# Reading a Protein Interface: A Small Binder on a PRC-Barrel Domain

The target is a PRC-barrel domain-containing protein from the bacterium Janibacter. The site considered here poses a mixed chemical problem. Much of it is greasy, built from leucine, isoleucine, alanine and aromatic side chains, and a binder gains by covering such a surface. But an arginine sits in the middle, and exposed backbone groups need hydrogen-bonding partners. A good binder must bury the first without neglecting the second.

The structures and binding effects described here are all computed, not measured, and only experiments could confirm them.

Target sequence: MAVHSPDMAIRNYLGHEVHSTAGPLLGHIVDILADARSGVPQWAVVTLRGLLPRHRALPFALLLRTAHGLVVPVSRTTLRDSPQIRLGTAMTARQELDLRAYWTAH

Starting binder, 65 residues: MKAKLNYFKYNGQEFRLTTETDGKDYYHYLVSYKDKDDPFWIALFDTDNKKDIPSLFKKYSKKIQ

Predicted starting complex, target first:
């Protein structure tokens, strides 16, 4: 499923840092996954800060634009503990279900 | 830690209150707005004190073009 939005704001933020609203750097945006039917962004894929590249999916709606970049009201621990995902593969229905359950509970 | 979202409108503008809490003593409140030309919610202000929200909202909502 390809992201088809030509929106300049989204494209400008790929590769950009995401901080917690509390301040800490969480990682950076590497992909945006949209609903295939509507084209509406659903997930921002973030590479976590650290020695090993680990990827997580944030609900897109939680991201906030500020004068200083992107923030999200999520602790480092909450993001780190969310379901792991892999770049370069399509998100399965099971993976999306698990993500939705996690983010509903947190 | 949980984030709760509450949506509201004021003067035709869509706003969202985000409440981040551990369910005990920690609370953080962030008000943001949606602009039709921006895919992201845009941060307007935040505070740890719920009682400050009305005055902060009055102050900062005037600055939205």
């Amino acid at each position: 499923m390809a992201v088809h939005s030509p929106d300049m704001a989204i494209r400008n933020y790929l590769g950009h840092e995401v901080h917690s609203t509390a301040g800490p750097l969480l990682g950076h945006i590497v992909d945006i996954l949209a609903d295939a039917r509507s084209g509406v962004p659903q997930w921002a894929v973030v590479t976590l800060r650290g020695l090993l590249p680990r990827h997580r999916a944030l609900p897109f709606a939680l991201l906030l634009r500020t004068a200083h970049g992107l923030v999200v009201p999520v602790s480092r621990t909450t993001l780190r503990d969310s379901p792991q995902i892999r770049l370069g593969t399509a998100m399965t229905a099971r993976q999306e279900l698990d993500l939705r359950a996690y983010w509903t509970a947190h | 830690m949980k984030a709760k979202l509450n949506y509201f409108k004021y003067n035709g503008q869509e706003f969202r209150l985000t409440t981040e809490t551990d369910g005990k003593d920690y609370y953080h409140y962030l008000v943001s707005y949606k602009d039709k030309d921006d895919p992201f919610w845009i941060a307007l202000f935040d505070t740890d004190n719920k009682k400050d929200i009305p005055s902060l909202f009055k102050k900062y909502s005037k600055k939205i073009q």

The binder meets the target along two stretches. On strands 1 and 2, its Ala3, Thr18 and Glu20 rest against target Pro73, its Leu5 covers target Leu62, and its Arg16 reaches the backbone of target Ala61. On the other side, a loop carries Asp38, Pro39, Phe40 and Trp41 over target Ile10, Tyr13, Phe60, Leu63 and Arg65. Strand 4 follows, with Ile42 and Ala43 beside Arg65, while Leu30 on strand 3 touches target Leu64.

Each mutant below is compared with the reference, meaning the best design so far. At first, that is the starting binder.

## 1. Phe40Trp

Phe40 lies in the binder's loop and is its broadest nonpolar contact, touching target Tyr13, Phe60, Leu63, Arg65 and Leu70. The replacement is a larger aromatic, tryptophan.

On this prediction, Phe40Trp would make binding much weaker, so the reference is unchanged. The model finds no dependable placement for the mutant, so its new contacts cannot be read. A likely reason is size: the pocket that accepts phenylalanine may not have room for the bigger ring system.

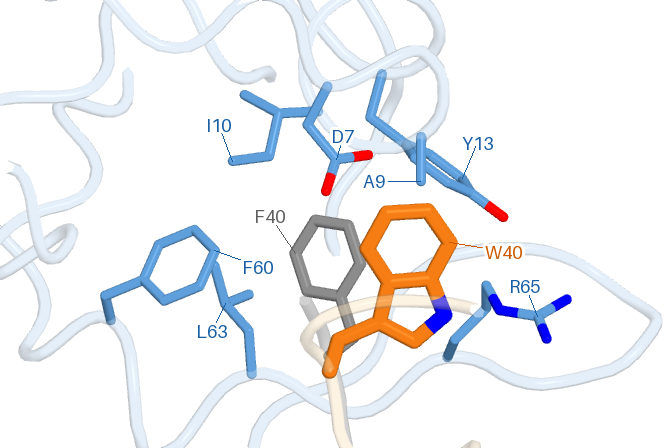
Close-up of Phe40Trp laid onto the earlier design's pose, with the old side chain gray, the new one orange and target residues, including Tyr13, Phe60, Leu63 and Arg65, blue. Only one of the repeated predictions is pictured each time, with dashes for its possible hydrogen bonds; only those that persist from model to model count as bonds in the text.

## 2. Phe40Ile

The same loop residue, with the same five target contacts, is now replaced by isoleucine, which is nonpolar but smaller and not aromatic.

Should Phe40Ile be adopted, the target is predicted to be held about equally tightly. The reference stays as it is. Ile40 touches Tyr13, Leu63, Leu64 and Arg65, giving up Phe60 and Leu70. Nearby, the binder's Asp38 gains a hydrogen bond to target Tyr13. The site seems to accept a nonpolar side chain here without requiring an aromatic one.

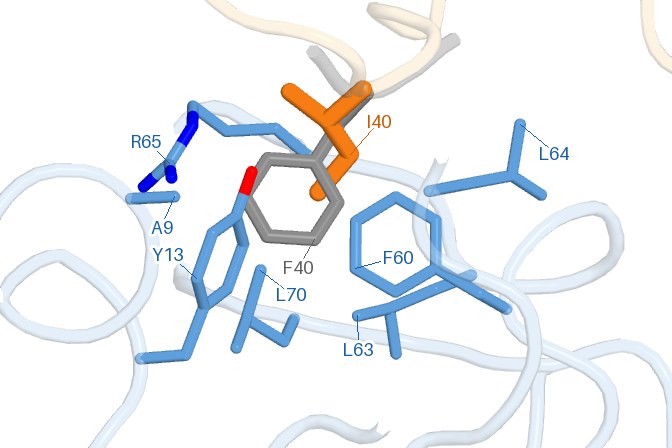
Close-up of Phe40Ile with target residues including Tyr13, Phe60, Leu63, Leu64 and Arg65.

## 3. Ala43Lys

Ala43, on strand 4, pairs with target Arg65 through a hydrogen bond between the two backbones. The replacement gives it a long, positively charged side chain.

The predicted affinity of Ala43Lys shows no real departure from the reference, which is kept. The backbone pairing survives, as expected for a bond that does not use the side chain, and Lys43 also lies against target Thr66. That extra contact brings no predicted gain, perhaps because the lysine adds positive charge close to Arg65.

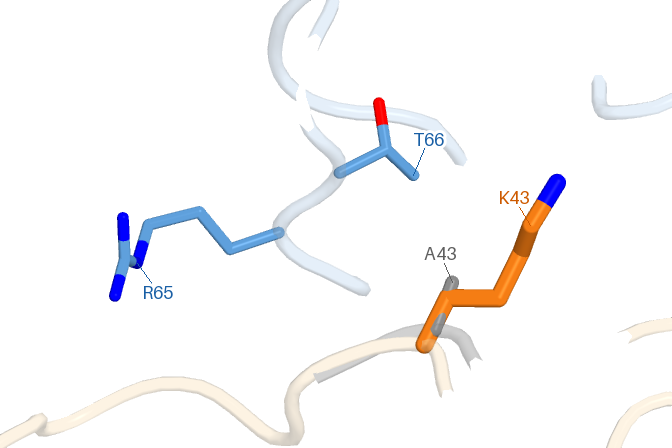
Close-up of Ala43Lys with target residues Arg65 and Thr66.

## 4. Arg16Gln

Arg16, on strand 2, uses its side chain to hydrogen-bond to the backbone of target Ala61. Glutamine is shorter and uncharged, but still polar.

Arg16Gln appears, in the model, to improve binding to the target, and it becomes part of the reference. Gln16 keeps the hydrogen bond to the Ala61 backbone, and the neighboring Leu5 now touches Ala61 as well as Leu62. A plausible reading is that a neutral side chain makes this bond without the cost of placing a full charge beside a largely nonpolar surface.

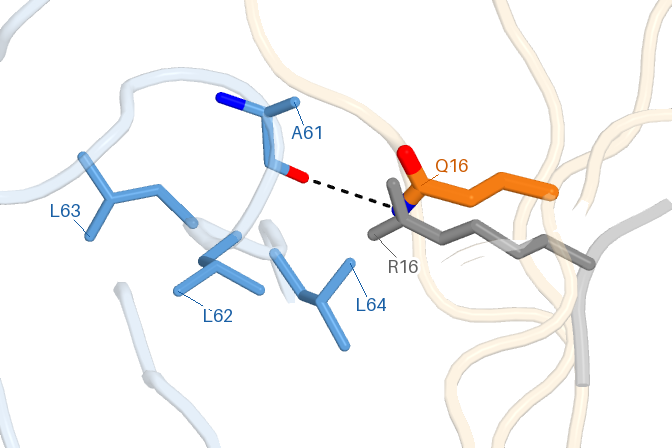
Close-up of Arg16Gln with target residues Ala61, Leu62, Leu63 and Leu64.

## 5. Ala3Val

Ala3, on strand 1, makes a small contact with target Pro73. Valine is also nonpolar, but bulkier.

What the Ala3Val mutant is predicted to do to binding, relative to the reference, is reduce it greatly, so alanine stays. Val3 still meets Pro73 and adds Leu62, yet the hydrogen bond from the binder's Glu20 to target Thr21 disappears. The added bulk may disturb a closely fitted edge, so that one more greasy contact does not pay for the disruption.

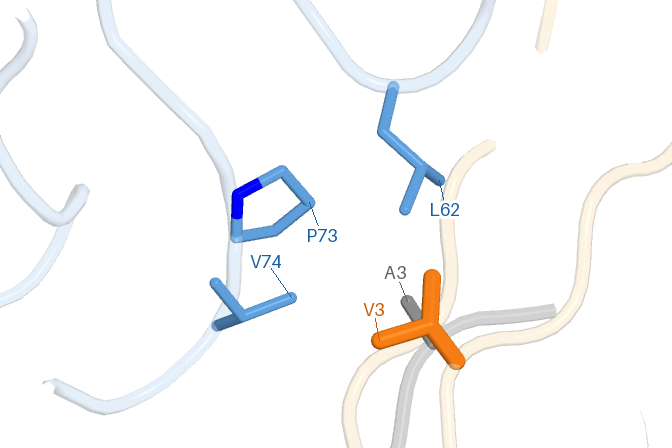
Close-up of Ala3Val with target residues Leu62, Pro73 and Val74.

## 6. Phe40Leu

In the current reference, Phe40 covers target Tyr13, Phe60, Leu63 and Leu70. Leucine offers a smaller, nonaromatic side chain.

It is the Phe40Leu mutant whose binding is assessed here, and that binding is predicted to be on par with the reference, which does not change. Leu40 holds Tyr13, Phe60 and Leu63, and exchanges Leu70 for Arg65. Around it, Leu30 gains Thr21 and Pro39 gains Ala9, while Trp41 loses Ala61. As with isoleucine, nonpolar character appears to matter more than an aromatic ring.

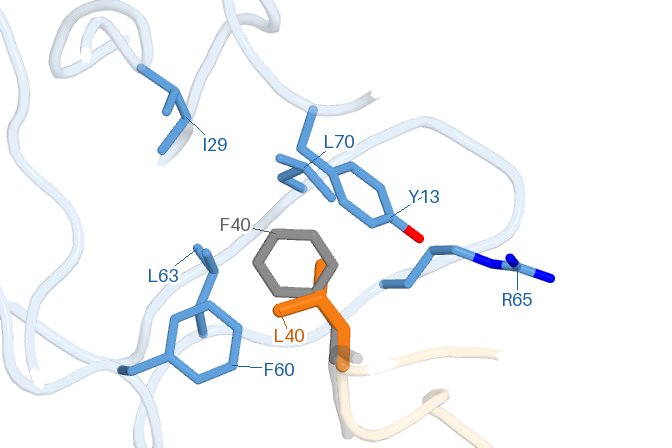
Close-up of Phe40Leu with target residues including Tyr13, Phe60, Leu63, Arg65 and Leu70.

## 7. Ala3Glu

Ala3 is changed again. Its small contact with target Pro73 is now put to the test with a longer, negatively charged side chain.

On this prediction, Ala3Glu would make binding much weaker, and the reference keeps its alanine. The modelled mutant has no reliable position on the target, so no new contact can be credited or blamed. Both the added size and the charge are poorly matched to a spot filled by a methyl group against proline.

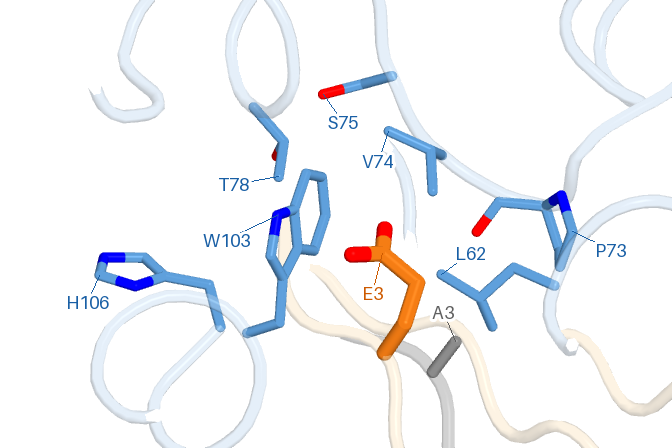
Close-up of Ala3Glu with target residues including Leu62, Pro73, Val74 and His106.

## 8. Glu20Arg

Glu20, on strand 2, hydrogen-bonds to target Thr21 and lies against Pro73. The replacement reverses its charge.

Should Glu20Arg be adopted, the target is predicted to be held more weakly. Glutamate is retained. Arg20 forms a different hydrogen bond, to the backbone of Pro73, and touches Pro73 and Val74. Lys2 also gains Ala105, but Ala3 loses Pro73. The new contacts evidently do not compensate in the model; losing the polar link to Thr21 may be part of the cost.

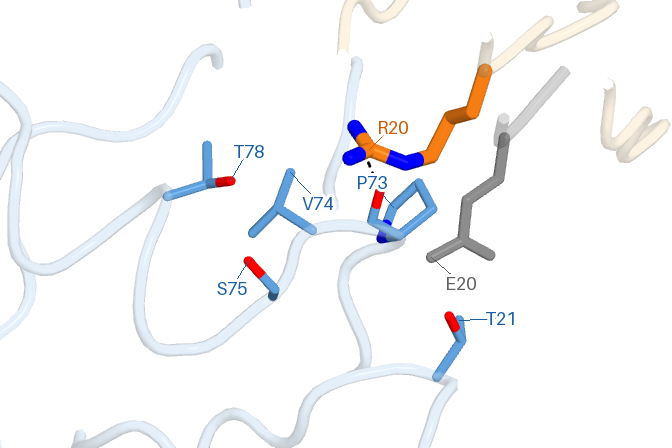
Close-up of Glu20Arg with target residues including Thr21, Pro73 and Val74.

## 9. Leu5Trp

Leu5, on strand 1, covers target Ala61 and Leu62. Tryptophan would present a much larger nonpolar surface.

The predicted affinity of Leu5Trp is a decline from the reference, which keeps leucine. Trp5 does reach further, touching Pro59 as well as Ala61 and Leu62. Elsewhere, Gln16 gains a contact with Ala61 and Pro39 one with Ala9, but Ala3 moves from Pro73 to Leu62. The larger ring may shift its neighbors out of a better fit, a reminder that more contacts need not mean better predicted binding.

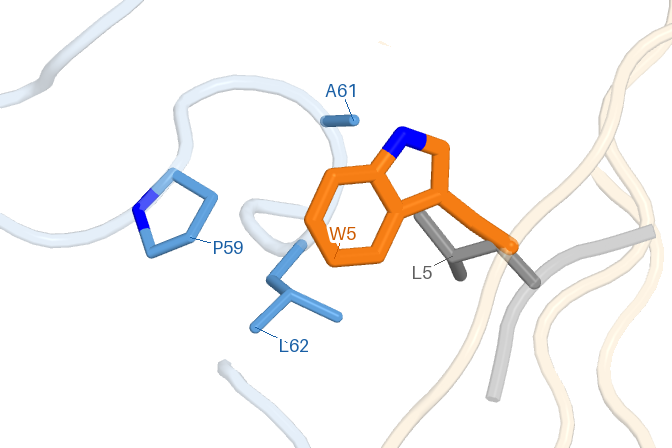
Close-up of Leu5Trp with target residues Pro59, Ala61 and Leu62.

## 10. Gln16Asn

Gln16 now supplies the side-chain hydrogen bond to the backbone of target Ala61. Asparagine carries the same amide group on a shorter chain.

Gln16Asn appears, by prediction, to impair binding to the target severely, and the reference is left alone. Asn16 makes only marginal contact with Ala61, and the hydrogen bond is gone. Leu5 also loses Ala61, and Pro39 loses Tyr13. Since the chemical group is the same, reach is the likely problem.

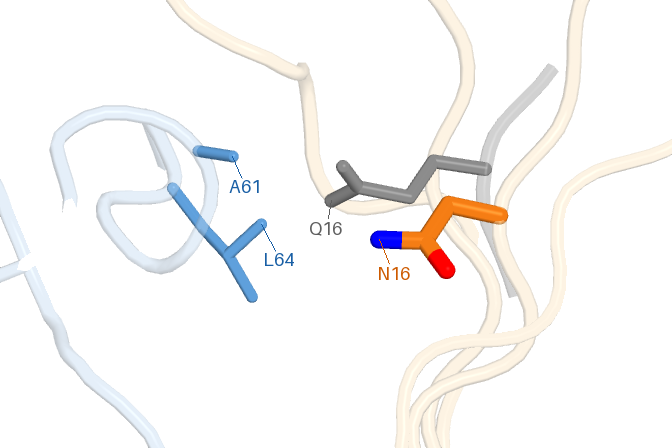
Close-up of Gln16Asn with target residues Ala61 and Leu64.

## 11. Trp41Tyr

Trp41, in the loop, touches target Ala61 with its side chain, while its backbone hydrogen-bonds to the backbone of Arg65. Tyrosine is a smaller aromatic with a hydroxyl group.

What the Trp41Tyr mutant is predicted to do to binding, relative to the reference, is improve it. Tyr41 therefore joins Gln16 in the reference. The backbone pairing with Arg65 remains, but the contact with Ala61 is lost, so the listed contacts do not explain the gain. Relief of crowding by a smaller ring is one possibility.

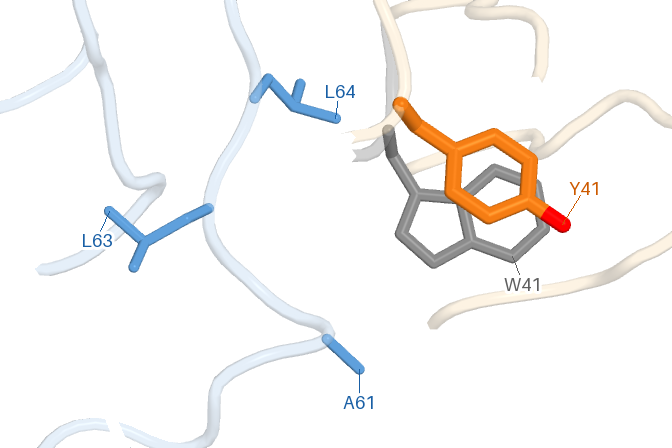
Close-up of Trp41Tyr with target residues Ala61, Leu63 and Leu64.

## 12. Phe40Pro

Phe40 again covers target Tyr13, Phe60, Leu63 and Leu70. Proline is nonpolar too, but compact, and its ring restricts the backbone.

It is the Phe40Pro mutant whose binding is assessed here, and that binding is predicted to be far weaker than that of the reference, which keeps phenylalanine. No trustworthy arrangement emerges from the model. Because leucine and isoleucine are tolerated here, losing the aromatic ring cannot be the whole story; proline's small size and stiff backbone are likelier causes.

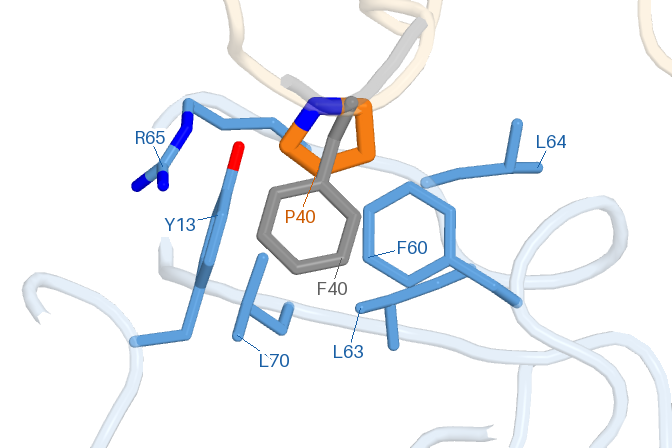
Close-up of Phe40Pro with target residues including Tyr13, Phe60, Leu63 and Leu70.

## 13. Gln16Trp

The side chain that hydrogen-bonds to the Ala61 backbone is next exchanged for a large, mostly nonpolar one.

On this prediction, Gln16Trp would make binding much weaker. Gln16 stays in the reference. The mutant's position on the target is too uncertain for its contacts to be interpreted. Tryptophan is bulky and lacks glutamine's amide, so it is probably a poor substitute where a slim polar side chain is needed.

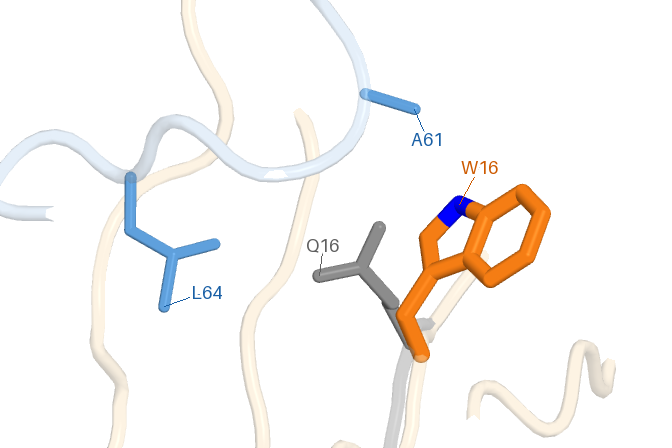
Close-up of Gln16Trp laid onto the earlier design's pose, with target residues Ala61 and Leu64.

## 14. Ile42Phe

Ile42, on strand 4, lies against target Arg65. Phenylalanine keeps the nonpolar character but adds a bulky ring.

Should Ile42Phe be adopted, the target is predicted to be held more weakly, and the reference keeps isoleucine. Phe42 still touches Arg65, but the binder's Asp38 no longer does. The larger side chain may be crowding out a favorable neighbor of opposite charge to the arginine.

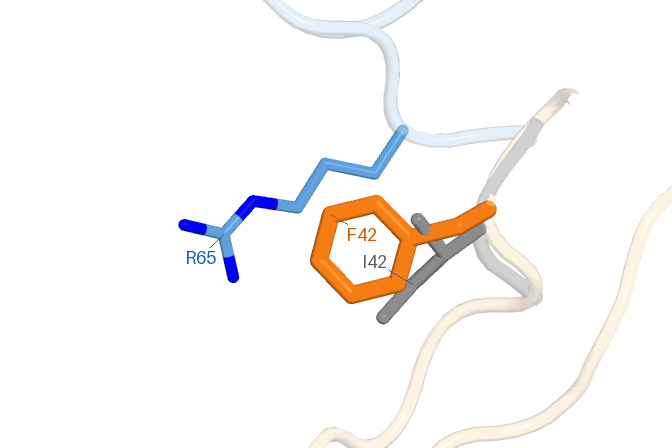
Close-up of Ile42Phe with target residue Arg65.

## 15. Gln16Glu

Glutamate is close to glutamine in size, but it replaces the neutral amide that bonds to the Ala61 backbone with a negative charge.

The predicted affinity of Gln16Glu is a steep decline from the reference, which is unchanged. The model again offers no pose that can be relied on. With size nearly constant, the charge is the natural suspect: this position seems to want a polar side chain that is neutral.

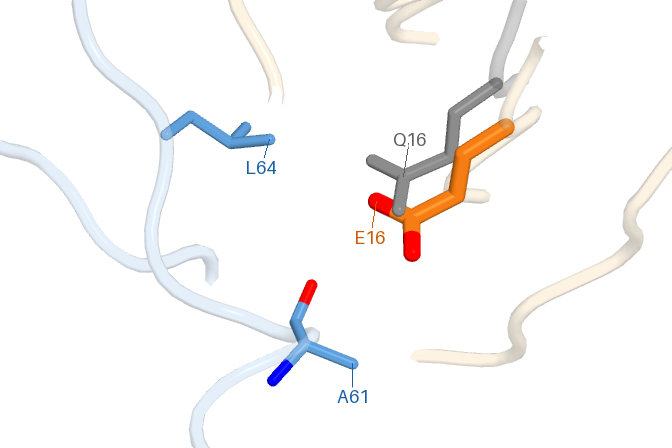
Close-up of Gln16Glu with target residues Ala61 and Leu64.

## 16. Leu30Ile

Leu30, on strand 3, touches target Leu64. Isoleucine has the same atoms arranged in a different branching pattern.

Leu30Ile appears, in the model, to improve binding to the target, and it enters the reference beside Gln16 and Tyr41. Ile30 makes the same contact with Leu64, and nothing else in the interface is seen to change. The contacts therefore leave the gain unexplained; a subtle difference in shape may be involved.

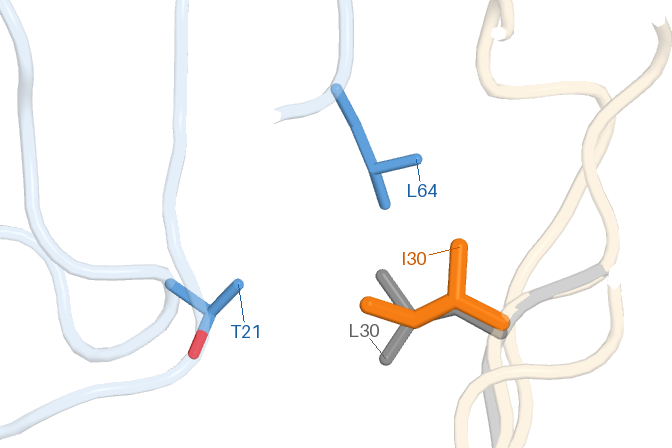
Close-up of Leu30Ile with target residues Thr21 and Leu64.

## 17. Tyr41Phe

Tyr41 meets target Arg65 through its backbone. Phenylalanine removes the hydroxyl group and leaves the ring.

What the Tyr41Phe mutant is predicted to do to binding, relative to the reference, is essentially nothing, so tyrosine remains. The backbone hydrogen bond to Arg65 persists. The hydroxyl appears dispensable, which fits its having no listed contact with the target.

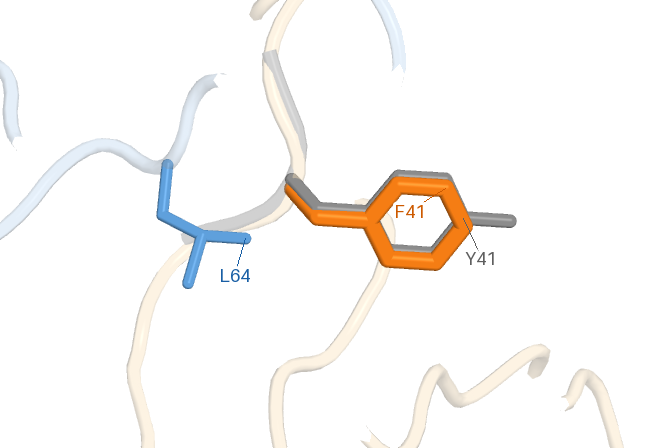
Close-up of Tyr41Phe with target residue Leu64.

## The best design

The overall best is the reference that stands after Leu30Ile: the starting binder with Arg16Gln/Trp41Tyr/Leu30Ile. Its binding is predicted to be far better than that of the start.

Final binder: MKAKLNYFKYNGQEFQLTTETDGKDYYHYIVSYKDKDDPFYIALFDTDNKKDIPSLFKKYSKKIQ

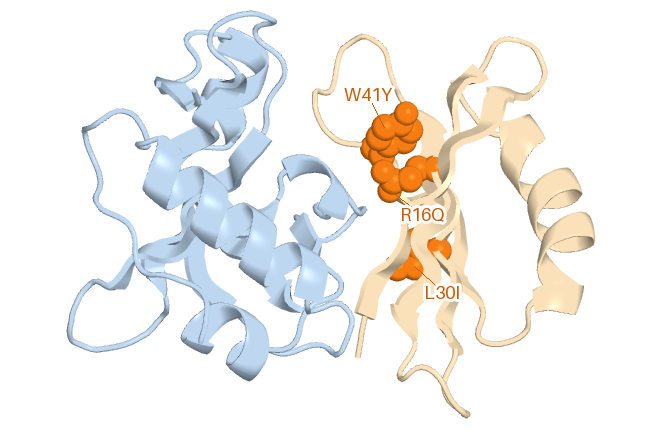
The whole final complex, with the target pale blue, the binder pale orange and the side chains that differ from the start shown as orange spheres.

## What this target wants from a binder

The predictions favor a neutral, polar side chain at binder position 16, long enough to hydrogen-bond to the backbone of target Ala61. Glutamine meets that need; arginine is predicted to be weaker, and asparagine, glutamate and tryptophan much weaker.

At position 40, facing target Tyr13, Phe60 and Leu63, they favor a medium-sized nonpolar side chain. Phenylalanine, leucine and isoleucine perform about equally, while tryptophan and proline are best avoided. At position 41, tyrosine or phenylalanine is preferred to tryptophan, and the backbone pairing with Arg65 is worth keeping.

Along the first two strands, restraint pays. Position 3 favors alanine against Pro73, with neither bulk nor charge added. Position 5 favors leucine over tryptophan on Ala61 and Leu62, and position 20 favors glutamate, which links to Thr21, over arginine.

Near Leu64 and Arg65, isoleucine is favored over leucine at position 30 and over phenylalanine at position 42. Position 43 tolerates lysine but gains nothing from it. Lys2, Thr18, Asp38 and Pro39 also touch the target but were never varied, so their importance remains open.

The broader lesson is to match size and polarity to each spot before seeking more contact: here, several larger side chains reach additional target residues and are still predicted to bind less well.